# Reading an antibody interface with a phage HNH endonuclease

Let us begin with a phenylalanine on a loop of our target, a bacteriophage HNH endonuclease. Both chains of an antibody Fv meet at this residue, and nearby a target helix presents positive charges to the light chain.

Target: MPRKGTPKKTGPSQETRELVYERDGCRCARCGRHAGNGPMSIQHRRARGMGGTRQPNTNSPSNLILLCGDGVRGCHGHIEQNRAEARKAGYNIPQFVANPETIPVQYWDGRTYLLKDNGGKECLS

Starting antibody: VH: QVQLVESGGGVVQPGRSLRLSCAASGFTLRPLIMHWVRQAPGKGLEWVAVIFLDGEDKYSVDSVKGRFTISRDNSKNTLFLQMNSLRAEDTAVYYCAKNVDLSFTLLIMDVWGQGTTVTVSS VL: QSVLTQPPSVSAAPGQKVTISCSGSSSILEDNGVSWYQQLPGTAPKLLIYDDNKRPSGIPDRFSGSKSGTSTTLGITGLQTGDEADYYCGTLDDSLRQGVFGGGTKLTVL

The two are predicted to dock like this:
Amino acid sequence: MPRKGTPKKTGPSQETRELVYERDGCRCARCGRHAGNGPMSIQHRRARGMGGTRQPNTNSPSNLILLCGDGVRGCHGHIEQNRAEARKAGYNIPQFVANPETIPVQYWDGRTYLLKDNGGKECLS
Amino acid sequence: QVQLVESGGGVVQPGRSLRLSCAASGFTLRPLIMHWVRQAPGKGLEWVAVIFLDGEDKYSVDSVKGRFTISRDNSKNTLFLQMNSLRAEDTAVYYCAKNVDLSFTLLIMDVWGQGTTVTVSS
Amino acid sequence: QSVLTQPPSVSAAPGQKVTISCSGSSSILEDNGVSWYQQLPGTAPKLLIYDDNKRPSGIPDRFSGSKSGTSTTLGITGLQTGDEADYYCGTLDDSLRQGVFGGGTKLTVL
């Protein structure tokens, strides 16, 4: 379960965080490590703070994915530091993409999914 | 195998319009990302436009913005390119192409049509 | 001028090997993979290499790709006369929100 306490002003609500945890089975989407085995964090697939037009879906579940570690450690840190790899697997999407629901992402189980704004996921493979 | 068949090309005068169609068939997974690419006579490939599955997220090269509109009808598995205010420089073979199904990288076009020719001349 | 630079032509004898380079700025090549396409005379392009170095099913392993910094390379070994074609690299330019192709390289097999 997510650590409560200090969501940032621009981050997803607690309700959304819980939805992302439930959708991802409390496991890192990239490596499958369960939340009971170490720190977890929620990563924005389309990064925050990029210049451009309004991005109302920045905190929608389709743009959020559960990864082990944080922005410098674990799978989350890894994909932040390896943007080409992250892009190829769907953990990073270009800033100009308006709808993360249309961009597939590869999970630890070897399958590829579309993530939905309602918090579901659709298996493509 | 996915097959893509373009149609709607022809010879038109500058300032006129054409609508290109691309019929997609044989797919197991509906194409998530589709492209138009053109090739002027004796020249290289030029990317023209891309559209995502939702039909709303779409982009085009600056030289055609405001004149060309990419669209898709998912119920008919058809991709379109509406080309308005045509210029001599738009003369080219126009290909539709499908991006790979399980990758989001926009320039991995694994299936191409055979092309349809657009000639813009007075 | 293309933002991806390729030599306009290369040539080699049957059985030999050749490389075709594709260079761009780090802003184009840092985040996105490069694809390579073969266009035989009078035909549509065909995907040879994606994500810098991966081959789609049906492409023989004598075609290879690599990427180092701001440069990518298509390698072709055991050249055959049927390899005579135009070759294009392509990638996404995030800042322009556009796909881009190199200017193309004509391979002549002598």

Every structure and outcome here is computed, with no binding measurement behind it. Numbering is sequential along each chain, and each trial mutates the parent, our best design so far.

## Trial 1: light D94W

Light Asp94, in CDR-L3, forms a salt bridge with target Arg87. With tryptophan there, predicted affinity falls sharply. The variant cannot be placed reliably on the target, so we can only suspect the lost charge and added bulk.

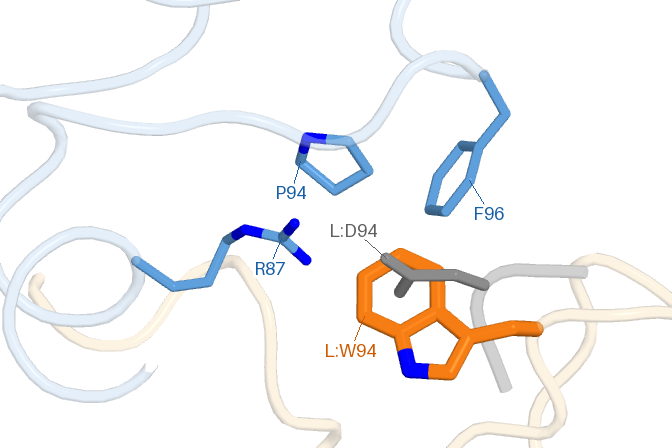
Light D94W, with the old side chain gray, the new one orange, and target Arg87, Pro94 and Phe96 blue. In every panel, a dashed line is a polar contact in that particular model; the discussion ignores those that don't recur across predictions.

## Trial 2: heavy V100I

Heavy Val100, in CDR-H3, makes no consistent target contact. Isoleucine leaves predicted affinity about level, and we keep the parent. It too stays clear of the target. Nearby changes may cancel: heavy Phe104 gains a backbone hydrogen bond with target Lys88, while heavy Leu102 leaves target Thr112.

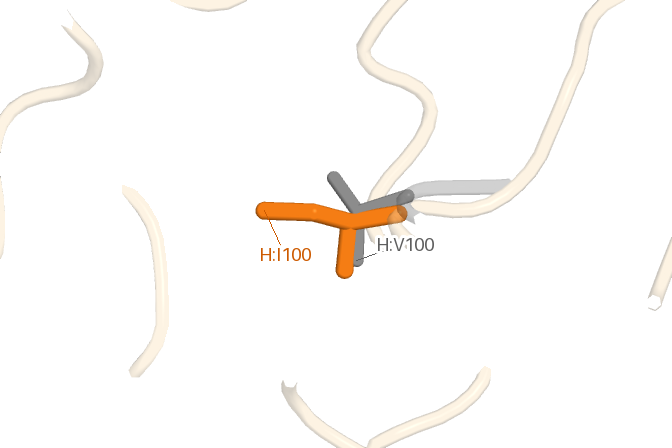
Heavy V100I, with no target residue close enough to draw.

## Trial 3: light D31H

Light Asp31, in CDR-L1, pairs its charge with target Arg83. The histidine variant is predicted to bind more weakly. Its pose is uncertain, but perhaps histidine gives up the salt bridge without supplying a substitute.

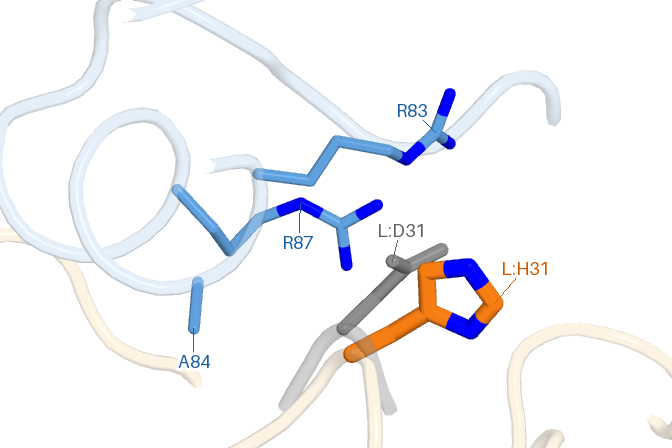
Light D31H beside target Arg83, Ala84 and Arg87.

## Trial 4: heavy D57G

Now to CDR-H2, where heavy Asp57 touches target Ala98 and hydrogen-bonds to the target backbone at Ala98 and Asn99. With glycine, the modelled interface deteriorates. We have no dependable structure, though losing the side chain presumably removes those bonds.

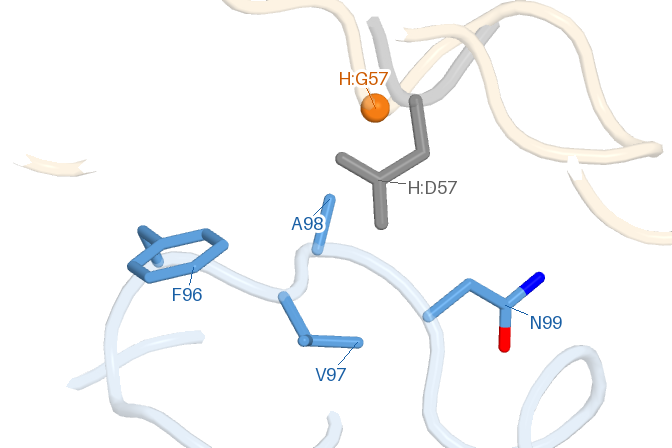
Heavy D57G beside target Phe96 through Asn99.

## Trial 5: heavy F104P

Heavy Phe104, in CDR-H3, rests against target Arg87 and Ile103. Put proline there and predicted affinity rises, giving us a new parent. The proline nestles against target Lys88, Ala89, Gly90 and Pro104, and its compact, rigid ring probably suits this spot where a helix ends. Elsewhere, heavy Leu32 reaches target Leu114, and heavy Arg30 forms a salt bridge with target Glu122, though it also nears the like charge of target Lys116.

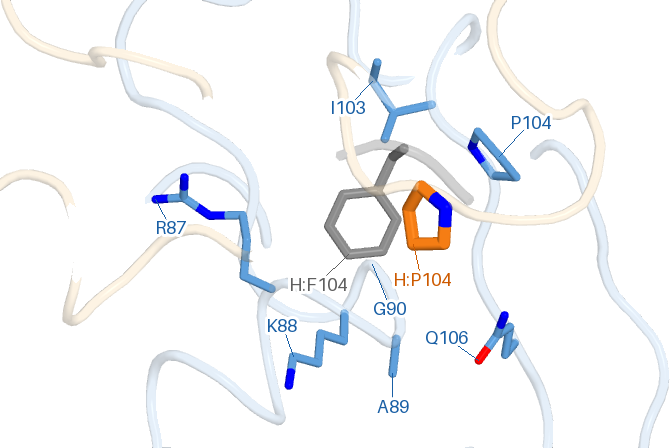
Heavy F104P among target Arg87 through Gly90, Ile103 and Pro104.

## Trial 6: light D94I

We return to light Asp94, still paired with target Arg87, and try isoleucine. The modelled interface deteriorates badly. Isoleucine touches target Phe96, but the salt bridge is gone, and heavy Leu29 loses target Leu124. Both hydrophobic replacements fare poorly, which suggests that the charge matters.

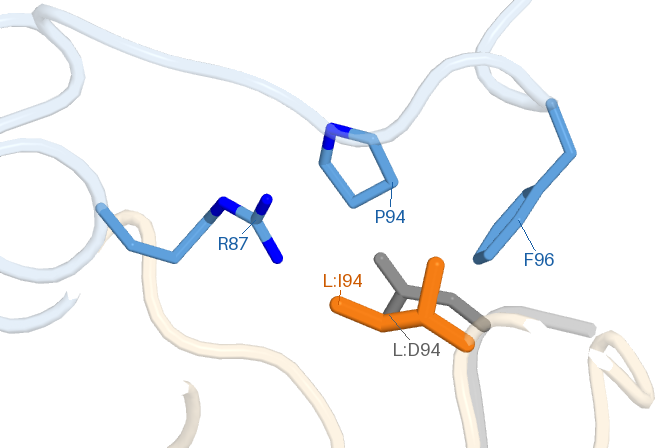
Light D94I beside target Arg87, Pro94 and Phe96.

## Trial 7: heavy D57Q

In this parent, heavy Asp57 touches target Ala98 and bonds to its backbone. The glutamine variant is predicted to bind more tightly, and we carry it forward. Glutamine lies against target Ala98 and Asn99, hydrogen-bonds to the backbone of both, and adds a bond to target Thr102. Its extra length, and an amide that both donates and accepts hydrogen bonds, probably suit this loop.

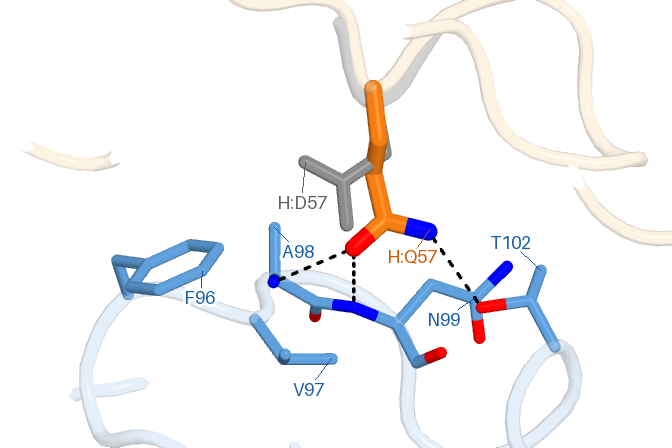
Heavy D57Q beside target Ala98, Asn99 and Thr102.

## Trial 8: light D31Y

Light Asp31 leans on target Arg83 and forms a salt bridge with it. What does tyrosine do? Predicted affinity holds roughly steady, so the parent stays. Tyrosine hydrogen-bonds to target Arg83 and lies against both it and target Arg87. These contacts may repay the lost charge in a way histidine cannot.

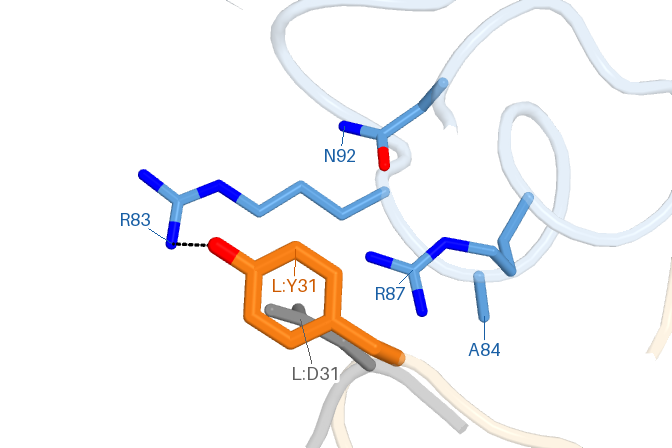
Light D31Y beside target Arg83, Ala84, Arg87 and Asn92.

## Trial 9: heavy D101P

Heavy Asp101, in CDR-H3, has no lasting contact with the target. With proline, predicted affinity falls. Proline makes no steady contact either, so it may act by reshaping the loop. Heavy Leu102 loses its backbone hydrogen bond to target Gln106, while heavy Leu32 and Phe52 part from target Pro104 and Thr102, respectively. New packing by heavy Leu53 and heavy Pro104 apparently fails to compensate.

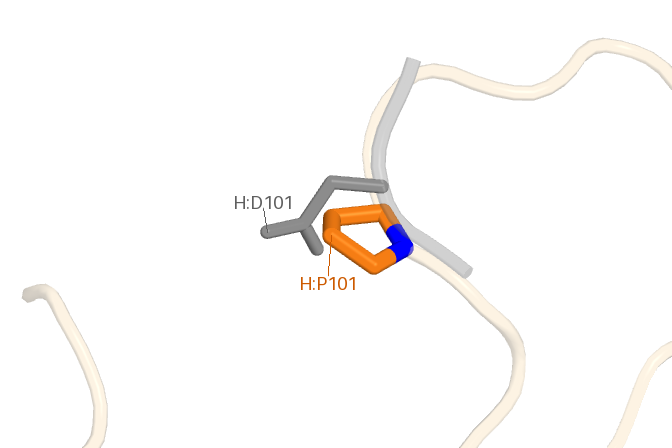
Heavy D101P, with no target residue near enough to show.

## Trial 10: light G33A

Light Gly33, in CDR-L1, has no regular partner on the target. With alanine, the modelled interface improves, and this variant becomes the parent. The added methyl group meets target Lys88, plausibly filling a small gap. Heavy Leu106 also reaches target Pro94, although the salt bridge between heavy Arg30 and target Glu122 disappears.

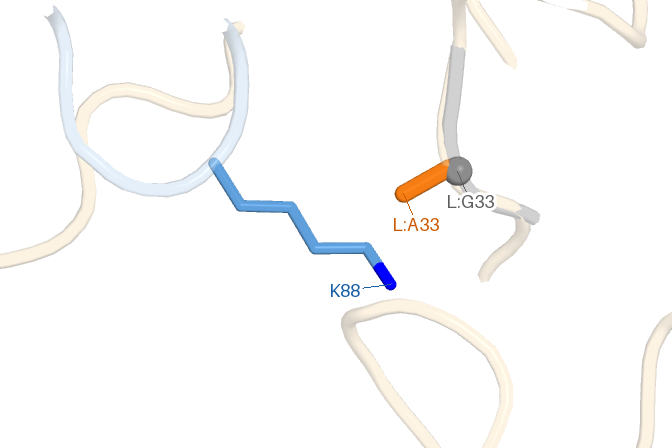
Light G33A beside target Lys88.

## Trial 11: heavy P104D

Heavy Pro104 sits against target Lys88, Ala89, Gly90 and Pro104. The aspartate variant is predicted to bind much more weakly. Yet it keeps all those neighbours and adds a hydrogen bond to the backbone of target Gly90, so the contacts do not explain the result. Burying a charge or loosening the loop could be responsible.

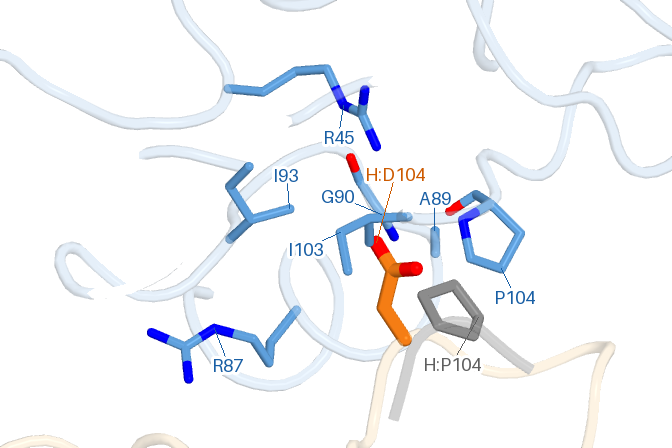
Heavy P104D among target Arg87, Ala89, Gly90 and Pro104.

## Trial 12: heavy Q57Y

Heavy Gln57 hydrogen-bonds to target Ala98, Asn99 and Thr102. Exchange it for tyrosine and predicted affinity falls steeply. The ring settles against target Phe96 and Val97 without those bonds. Heavy Leu102 also loses target Gln106 and Ser125. Aromatic packing seems a poor substitute for polar contacts here.

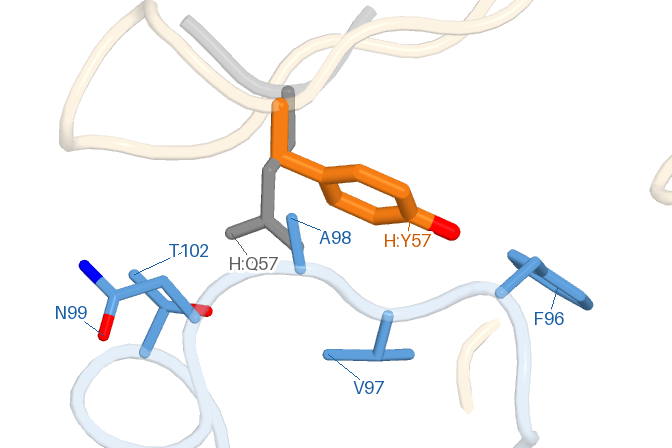
Heavy Q57Y beside target Phe96 through Asn99 and Thr102.

## Trial 13: heavy P104F

This mutation restores phenylalanine in place of heavy Pro104, which contacts target Lys88 through Gly90 and target Pro104. The modelled interface deteriorates markedly. Phenylalanine touches target Arg87, Ile103 and Pro104 and makes a backbone bond with target Lys88, but heavy Phe52 loses target Thr102 and heavy Leu106 loses target Pro94. The larger ring may unsettle the surrounding fit.

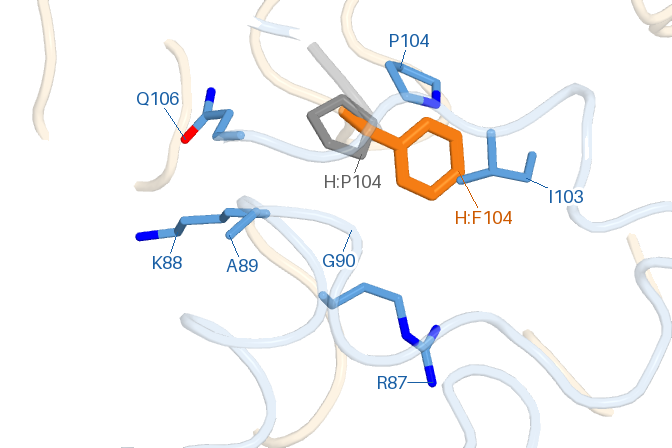
Heavy P104F among target Arg87, Lys88, Ile103 and Pro104.

## Trial 14: heavy Y59R

Heavy Tyr59, in CDR-H2, lies against target Phe96, our opening phenylalanine, and hydrogen-bonds to its backbone. With arginine, the antibody is predicted to bind more weakly. The packing survives but the hydrogen bond does not, which probably accounts for the decline.

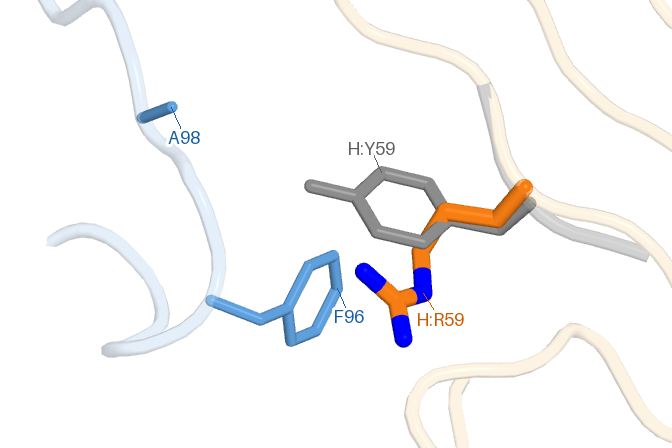
Heavy Y59R beside target Phe96 and Ala98.

## Heavy F104P, heavy D57Q and light G33A together

Our best design carries these three mutations. Its interface is modelled with confidence, and it is predicted to bind far more tightly than the starting antibody.

Final antibody: VH: QVQLVESGGGVVQPGRSLRLSCAASGFTLRPLIMHWVRQAPGKGLEWVAVIFLDGEQKYSVDSVKGRFTISRDNSKNTLFLQMNSLRAEDTAVYYCAKNVDLSPTLLIMDVWGQGTTVTVSS VL: QSVLTQPPSVSAAPGQKVTISCSGSSSILEDNAVSWYQQLPGTAPKLLIYDDNKRPSGIPDRFSGSKSGTSTTLGITGLQTGDEADYYCGTLDDSLRQGVFGGGTKLTVL

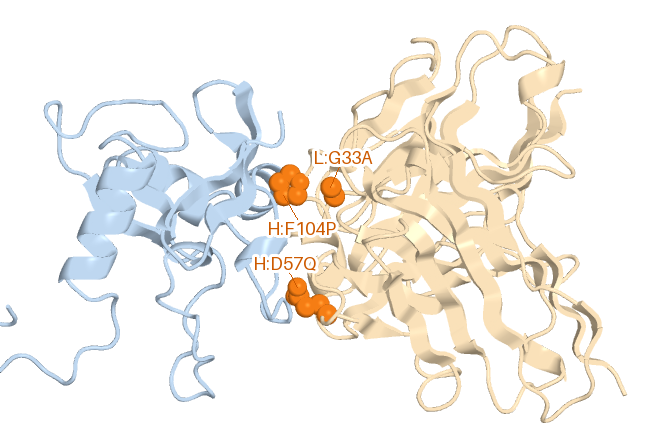
The final complex, with the target pale blue, the antibody pale orange, and side chains that differ from the start as orange spheres.

So what does this target want? On the heavy chain, the predictions favor a compact proline at 104 against the end of the target helix, a glutamine at 57 that bonds to the target loop and target Thr102, and a tyrosine at 59 that both touches and bonds to target Phe96.

On the light chain, they favor aspartate at 94 opposite target Arg87 and a small alanine at 33 against target Lys88. Light position 31 can engage target Arg83 through either aspartate or tyrosine.

They disfavor hydrophobic replacements at light 94, histidine at light 31, phenylalanine or aspartate at heavy 104, glycine or tyrosine at heavy 57, and arginine at heavy 59. They also warn against proline at heavy 101, where a residue that makes no steady contact appears to support those that do.